User: What surface of the target does this binder cover?

Advisor: The target is a plasmid pRiA4b Orf3-like domain-containing protein from Hyphomicrobiales. The modelled site is mostly loops with a little helix, mixing acidic and aromatic side chains. All structures and binding effects here are computed, not measured.

User: Here is the target: MTISLRIEIIGIEPLIWRNVIVPSDIALDELHSVIQGAMAWQDYHLHEFNIMNQTYGIPESDEFGSEEASLDERNVLLKPLVNNGDEFIYIYDFGDNWRHKIVVENIQNDKSDPYNPVIPLCVGGERATPPEDCGGIYNYPNFVTSLKDRNHPEHKQNMKWSNAFQPEIFSISQATALIACLYVRCFEKKGKQLV

And the starting nanobody: DVQLVESGGGLVQPGGSLRLSCAASGDTSSIVKMGWYRQAPGKQRELVATIVKGGDIEYADSVKGRFTISRDNAKNTVYLQMNSLRPEDTAVYYCNARLEIRREGLISYWGQGTLVTVSS

Structure prediction before any mutation:
């Protein structure tokens, strides 16, 4: 009935990570919404999944340069694509290129109570996610340094722009609330209801 | 729209060097990746090097260690430094800019190409 996932941002140390529990019948577009909620991102950019050497995402509209075979992620279920211990890649924002390793930690097939539908939630994590548009993993260390050093040339601008971003603060309850909101919103856009 | 202006191609002896430039102009704020592709006679167009806005770089295996891509972020200009040139590097080199359009998709703009000839 559920899948436990570990989500890790590739290229930042110490690790920025989340553990989430999702329904076993989750589609990839719904999983995208869960990841956005877990990372507190605004879904301003394109994304894709790379699972077993196949790319899933939003169909490409580039008439001249697109040679990659990308499948539409909508209504593609995660469960048939993975086994326990498998890893796959999620990329958000093709400019900043936020790459994530997603580890399938547990697929539970228990025949559970039909009166307790699974809503995705966050059950663990460390460190805040880098803010939208901060420039990717190569620019992030300087961004963080600019916030800590009051004499940094960009200190005031970056404090204002980032609303005084705090790199080490993470709230499981806030992540769970965002996940639930975005998951339900995605599910309702598809003409379905969680009752 | 984005316009790409390439320069720096020409004739060079084997072992020589060239530096290509590609300046992007117009509505450049949506550019997420720039790079170089090449097409030799009778071959498909192939990746040479790319650099994403966030800094990640990719090279074709055939040019690693000889070619270096760089970017002037303020000018939306990319450069390709080509060292230790070989006759098999002879091709038309195309600049590419890839744009992300408001979550709707990716779109590419191409330069007209600049000819690089490596011959004695």
């Amino acid at each position: 009935m559920t899948i436990s996932l570990r989500i890790e941002i590739i290229g930042i140390e110490p690790l920025i990570w989340r553990n989430v529990i999702v329904p076993s019948d989750i589609a990839l577009d719904e999983l995208h919404s869960v990841i956005q909620g877990a990372m507190a991102w605004q879904d301003y950019h394109l994304h894709e999944f790379n699972i077993m050497n196949q790319t899933y995402g939003i169909p490409e509209s580039d008439e001249f340069g697109s040679e990659e075979a990308s499948l539409d992620e909508r209504n593609v279920l995660l469960k048939p694509l993975v086994n326990n211990g498998d890893e796959f890649i999620y990329i958000y924002d093709f400019g900043d290129n936020w790459r994530h390793k997603i580890v399938v930690e547990n697929i539970q097939n228990d025949k559970s109570d039909p009166y307790n539908p699974v809503i995705p939630l966050c059950v663990g994590g460390e460190r805040a996610t880098p803010p939208e548009d901060c420039g990717g993993i190569y620019n992030y260390p300087n961004f963080v340094t600019s916030l800590k050093d009051r004499n940094h040339p960009e200190h005031k601008q970056n404090m204002k722009w980032s609303n005084a971003f705090q790199p080490e603060i993470f709230s499981i309850s806030q992540a769970t609330a965002l996940i639930a909101c975005l998951y339900v919103r995605c599910f309702e856009k598809k003409g379905k209801q969680l009752v | 729209d984005v316009q790409l202006v390439e320069s720096g191609g020409g004739l060079v002896q084997p072992g020589g060097s060239l530096r290509l430039s590609c300046a992007a102009s117009g509505d450049t704020s949506s550019i997420v990746k720039m790079g170089w592709y090449r097409q030799a006679p009778g071959k498909q167009r192939e990746l040479v090097a790319t650099i994403v806005k966030g800094g990640d770089i990719e090279y074709a295996d055939s040019v690693k260690g000889r070619f270096t891509i760089s970017r002037d972020n303020a000018k939306n200009t990319v450069y390709l430094q080509m060292n230790s040139l070989r006759p098999e590097d002879t091709a038309v080199y195309y600049c590419n800019a890839r744009l992300e359009i408001r979550r709707e998709g990716l779109i590419s703009y191409w330069g007209q190409g600049t000819l690089v000839t490596v011959s004695s």

Numbering is sequential along each chain, and each step is compared with the incumbent, the best design so far. The start has no reliable pose, so its contacts are unknown. Is lysine 53 to isoleucine, in the binder's CDR2, a gain-of-affinity swap?

Advisor: No, it reduces predicted affinity. The pose stays uncertain, so contacts cannot explain why.

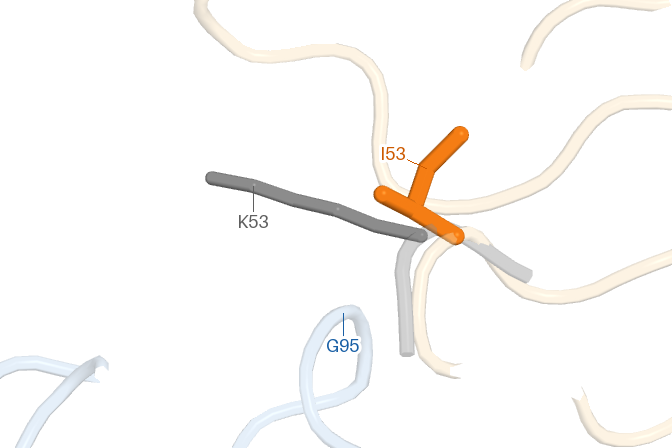
Lysine 53 to isoleucine near target Gly95, with the old side chain gray, the new one orange and target residues blue. Throughout, dashed lines are the polar contacts of just the one model drawn; the text counts only contacts that most of the models share.

User: Should I prioritize arginine 103 to lysine with leucine 106 to valine? Both are in CDR3, with no known partners.

Advisor: No, deprioritize the pair; predicted binding falls. These conservative swaps yield no dependable pose, and their effects cannot be separated.

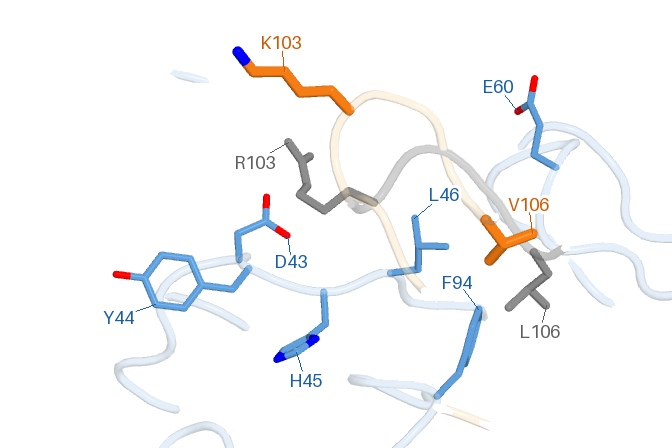
Arginine 103 to lysine and leucine 106 to valine, with target Asp43, Tyr44, Leu46 and Phe94.

User: Does lysine 33 to arginine, in CDR1 and also without known contacts, sacrifice binding strength?

Advisor: No, predicted strength improves, and this becomes the incumbent. A credible pose emerges, yet Arg33 makes no lasting contact with the target, so its benefit may be indirect.

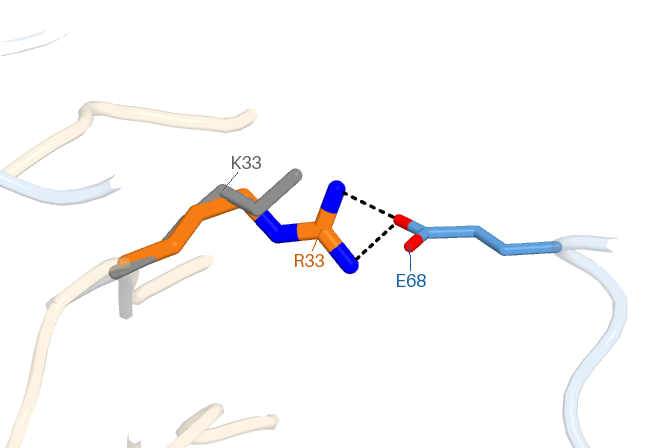
Lysine 33 to arginine, with target Glu68.

User: The binder's Gly55 in CDR2 grazes target Tyr138, and its Arg98 in CDR3 forms a salt bridge with target Glu60. True or false: glycine 55 to isoleucine plus arginine 98 to tyrosine would boost affinity.

Advisor: False; predicted affinity drops sharply, and the pose becomes uncertain. Tyrosine cannot replace the charge pairing, and isoleucine may strain the loop. Either could be responsible.

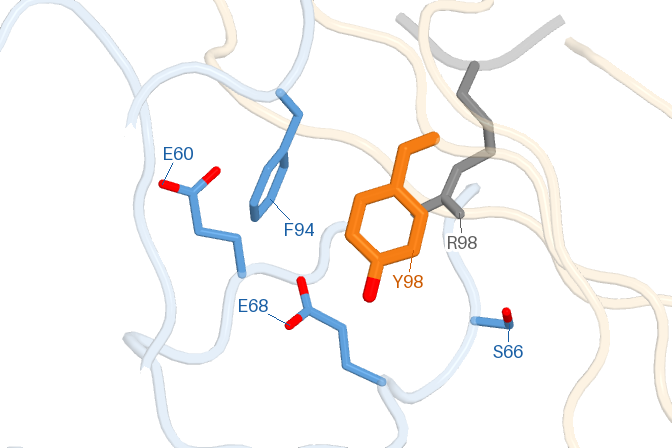
Arginine 98 to tyrosine, with target Glu60 and Phe94.

User: Assess whether valine 32 to glycine damages binding. This CDR1 valine rests against target Phe94 and Gly95.

Advisor: It does; modelled binding suffers badly, with no settled pose. Removing the side chain probably leaves a hydrophobic gap and loosens the loop.

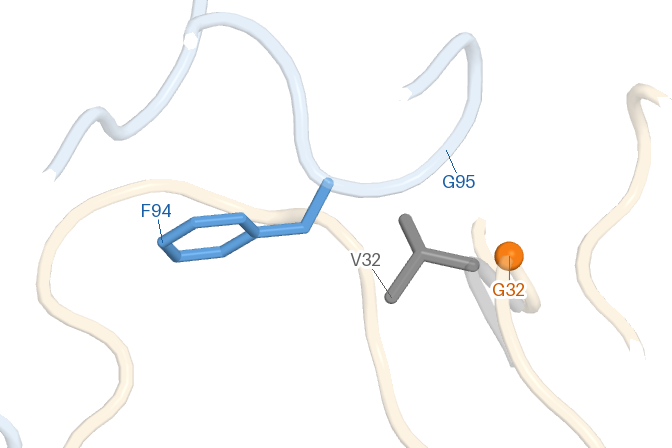
Valine 32 to glycine, laid onto the earlier pose, with target Phe94 and Gly95.

User: In CDR2, Lys53 leans on target Gly95, while Asp56 hydrogen-bonds to target Asn97 and Tyr138 and lies against that tyrosine. Does lysine 53 to arginine with aspartate 56 to glycine gain affinity?

Advisor: No, predicted affinity is much lower, and the binder cannot be placed reliably. Glycine has no side chain for those hydrogen bonds, a plausible cause, though this step does not isolate it.

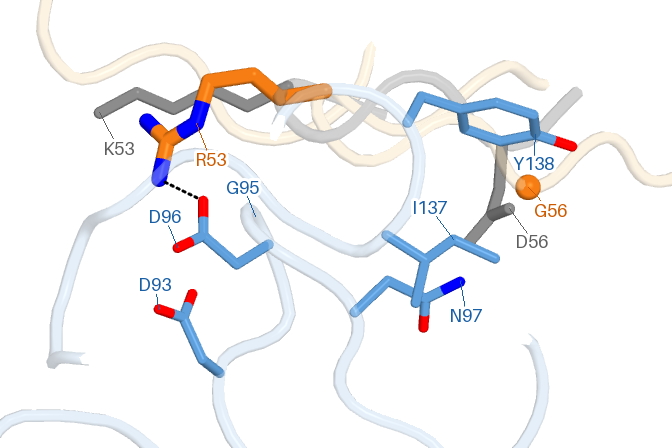
Lysine 53 to arginine and aspartate 56 to glycine, with target Gly95, Asn97 and Tyr138.

User: The binder's Gly54 in CDR2 makes a backbone-to-backbone hydrogen bond with target Gly95. Should I prioritize glycine 54 to glutamate?

Advisor: No; predicted binding falls steeply, leaving no trustworthy pose. Such a close backbone approach probably has little room for a side chain, particularly an acidic one near target Asp96.

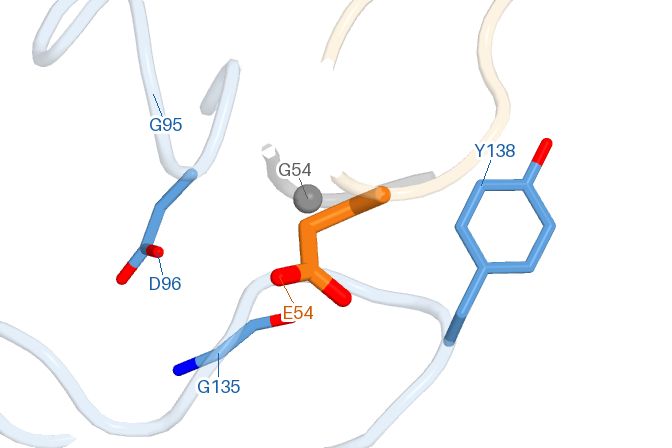
Glycine 54 to glutamate, with target Gly95 and Asp96.

User: In CDR3, Leu106 nestles against target Leu46, Glu60 and Phe94, and Ser108 brushes Asp62 and Phe64. Does leucine 106 to tryptophan with serine 108 to glycine sacrifice strength?

Advisor: Yes, a great deal of predicted strength is lost, along with a clear pose. Tryptophan may overfill the leucine's space, or glycine may make the loop too mobile.

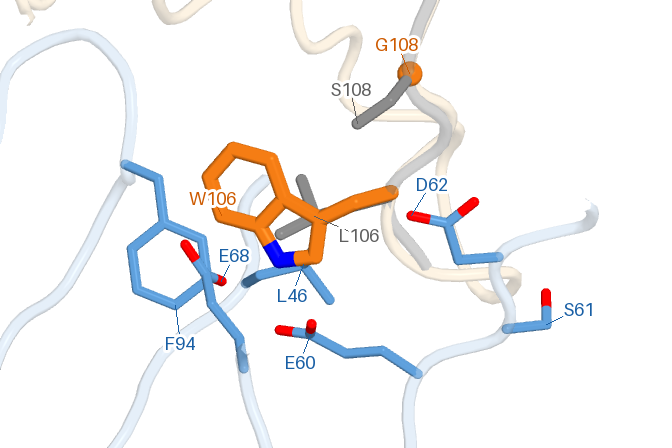
Leucine 106 to tryptophan and serine 108 to glycine, laid onto the earlier pose, with target Leu46, Glu60, Asp62 and Phe94.

User: The binder's Arg103 lies against target Asp43, and Ser108 still skims Asp62 and Phe64. True or false: arginine 103 to histidine plus serine 108 to phenylalanine would raise affinity.

Advisor: False; computed affinity goes far down, and the placement is unresolved. A bulky ring may suit this acidic stretch poorly, but both swaps could contribute.

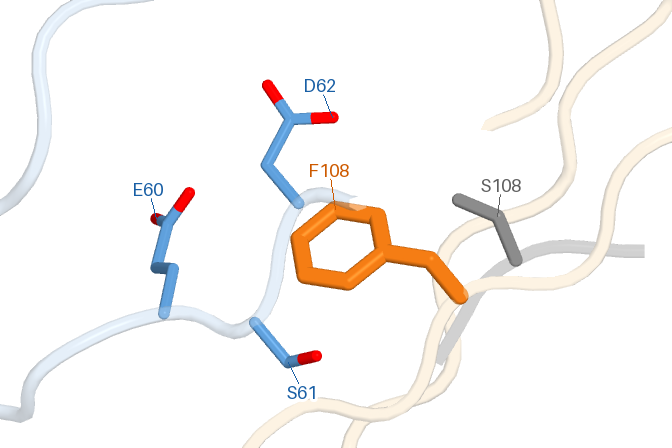
Serine 108 to phenylalanine, with target Glu60, Ser61 and Asp62.

User: Assess whether arginine 33 to histidine with arginine 102 to lysine damages binding. Arg33 has no regular partner, and Arg102 in CDR3 only grazes target Tyr44 and Leu46.

Advisor: It does; predicted binding suffers, and the pose turns doubtful. Those sparse contacts explain little, although the result fits Arg33 helping indirectly.

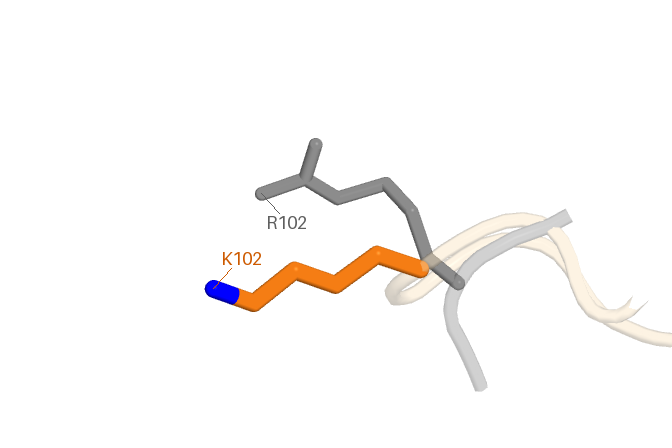
Arginine 102 to lysine, with no target residue close enough to draw.

User: Val52 in CDR2 sits against target Asn97, and Gly105 in CDR3 just reaches target Leu46. Does valine 52 to leucine with glycine 105 to tyrosine gain affinity?

Advisor: Yes, predicted affinity improves, giving a new incumbent. Leu52 keeps the Asn97 contact, and Tyr105 lightly touches Leu46 and Ser61. The binder's Asp56 now packs against Asn97 and its Arg103 against Tyr44, while Val32 loses Phe94 and Asp56 loses its hydrogen bond to Tyr138. The larger side chains may reseat the loops, but neither earns sole credit.

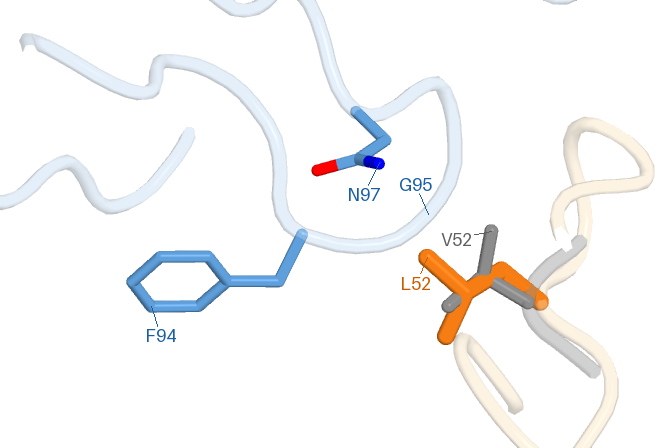
Valine 52 to leucine, with target Phe94, Gly95 and Asn97.

User: Given those light touches on target Leu46 and Ser61, should I prioritize tyrosine 105 to leucine?

Advisor: No, deprioritize it; predicted binding falls. Leu105 grazes only Leu46, though the binder's Val32 regains target Phe94. Tyrosine's reach toward Ser61 may be useful.

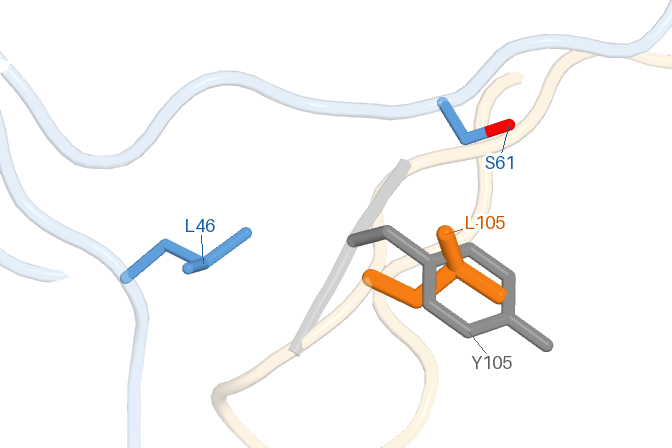
Tyrosine 105 to leucine, with target Leu46 and Ser61.

User: The binder's Lys53 still leans on target Gly95. Does lysine 53 to arginine, by itself, sacrifice strength?

Advisor: No, predicted strength improves, and this takes over as incumbent. Arg53 keeps Gly95 and adds salt bridges to target Asp93 and Asp96, probably because its broad guanidinium group can span both. That points to glycine 56 as the problem in the earlier pairing, although the background has since changed.

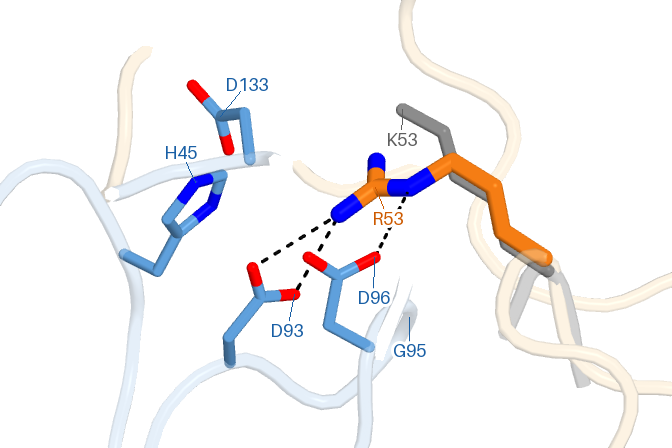
Lysine 53 to arginine, with target Asp93, Gly95 and Asp96.

User: Arg53 has those contacts, while Asp56 hydrogen-bonds to target Asn97 and packs against it and Tyr138. True or false: arginine 53 to leucine plus aspartate 56 to isoleucine would boost affinity.

Advisor: False; predicted affinity plunges, and no firm pose remains. Hydrophobic side chains can supply neither the salt bridges nor the hydrogen bond, which likely explains it.

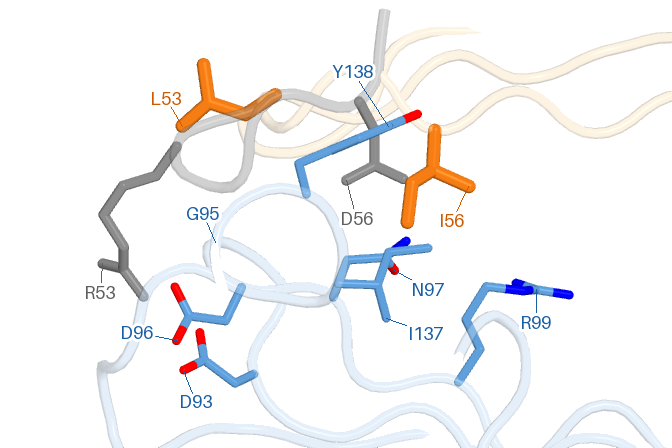
Arginine 53 to leucine and aspartate 56 to isoleucine, with target Asp93, Asp96, Asn97 and Tyr138.

User: The binder's Arg98 now forms its salt bridge with target Glu63. Assess whether arginine 98 to glutamine damages binding.

Advisor: It does; modelled binding suffers severely, and the pose is no longer dependable. Glutamine is polar but neutral, so the positive charge appears to matter.

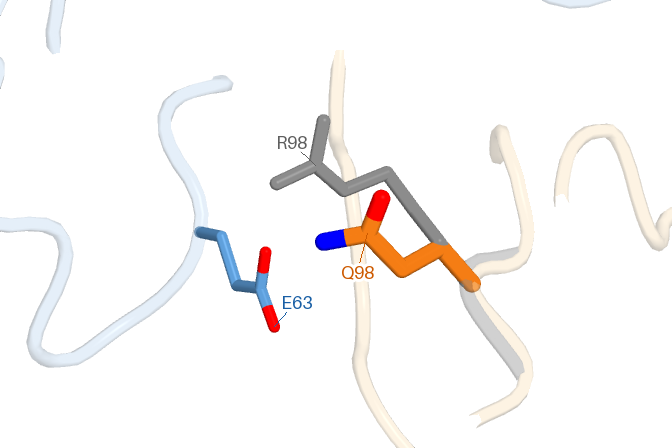
Arginine 98 to glutamine, laid onto the earlier pose, with target Glu63.

User: With Asp56 against target Asn97 and Tyr138, and Arg98 paired with Glu63, does aspartate 56 to tyrosine plus arginine 98 to glutamate gain affinity?

Advisor: No, it greatly reduces predicted affinity. Tyr56 keeps Tyr138 but loses Asn97, and Glu98 puts a negative charge beside Glu63. Repulsion and the missing hydrogen bond may both contribute.

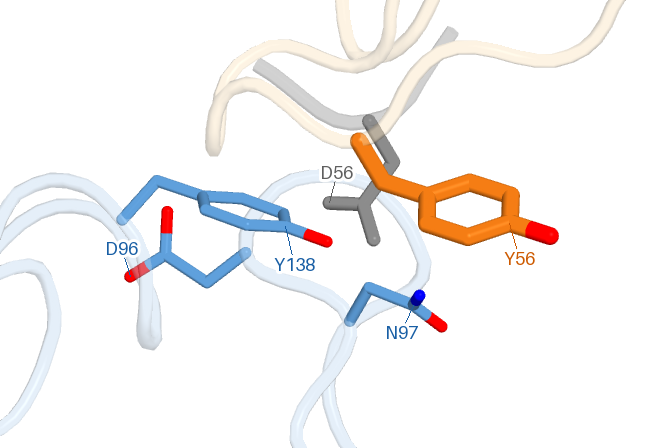
Aspartate 56 to tyrosine, with target Asp96, Asn97 and Tyr138.

User: Should I prioritize aspartate 56 to glutamine with tyrosine 105 to arginine? Asp56 has the same partners, and Tyr105 now rests on target Ser61.

Advisor: No; predicted binding falls. Arg105 retains Ser61, while Gln56 touches Tyr138 but misses Asn97. The shorter aspartate may place that hydrogen bond better, though the arginine could also cost something.

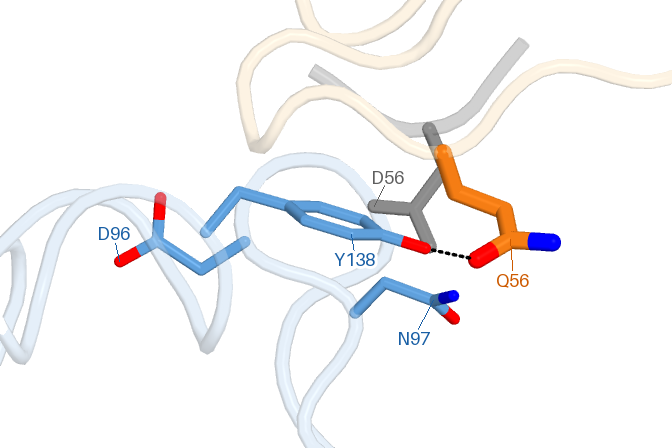
Aspartate 56 to glutamine, with target Asp96, Asn97 and Tyr138.

User: Ser29 in CDR1 has no consistent target contact. Arg103 hydrogen-bonds to the backbone of target Asp43 and lies against Tyr44 and His45. Does serine 29 to phenylalanine with arginine 103 to asparagine sacrifice strength?

Advisor: No, predicted strength improves, making this the incumbent. Asn103 preserves those contacts, suggesting they need no positive charge, and Phe29 finds no stable partner. The contacts do not explain the gain or show which swap provides it.

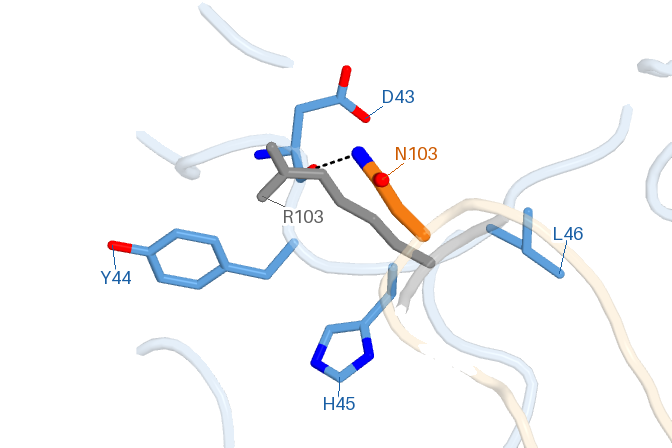
Arginine 103 to asparagine, with target Asp43, Tyr44 and His45.

User: Which design is best overall?

Advisor: That one, with a confidently modelled interface and far better predicted binding than the start. It carries Phe29, Arg33, Leu52, Arg53, Asn103 and Tyr105.

Its sequence is: DVQLVESGGGLVQPGGSLRLSCAASGDTFSIVRMGWYRQAPGKQRELVATILRGGDIEYADSVKGRFTISRDNAKNTVYLQMNSLRPEDTAVYYCNARLEIRNEYLISYWGQGTLVTVSS

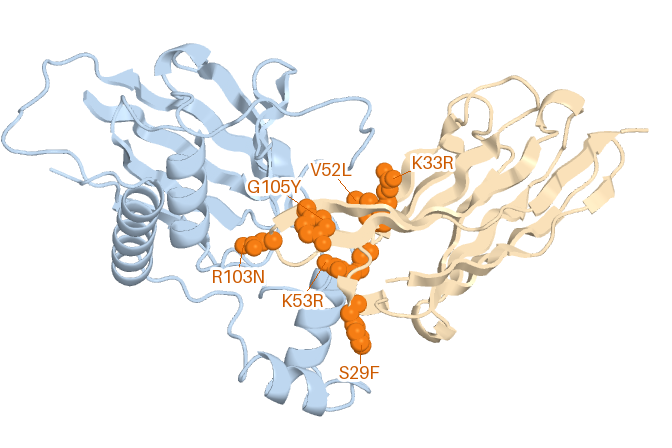
The whole final complex, with the target pale blue, the binder pale orange and side chains that differ from the start as orange spheres.

User: What does this target want from a binder?

Advisor: The predictions favor positive charge facing its acidic residues: binder Arg53 at target Asp93 and Asp96, and Arg98 at Glu63. They favor a close fit along target Gly95 and Asn97, with binder Val32 and Leu52 packing there, Gly54 allowing the backbone hydrogen bond, and Asp56 bonding to Asn97. Position 56, however, is never changed alone.

In CDR3, they favor a medium hydrophobic Leu106 against target Leu46 and Phe94, Tyr105 at Ser61, and hydrogen bonders in Asn103 at the Asp43 backbone and Ser108 at Glu63. Support for positions 103, 106 and 108 comes from paired swaps. The binder's Glu100 bonds to target His45 and the Leu46 backbone, but sits near the like-charged Asp93 and is untested. Arg33 is favored despite having no steady contact.

The predictions argue against stripping the side chain from position 32, putting glutamate at 54, making 53 or 56 hydrophobic, or removing or reversing the charge at 98.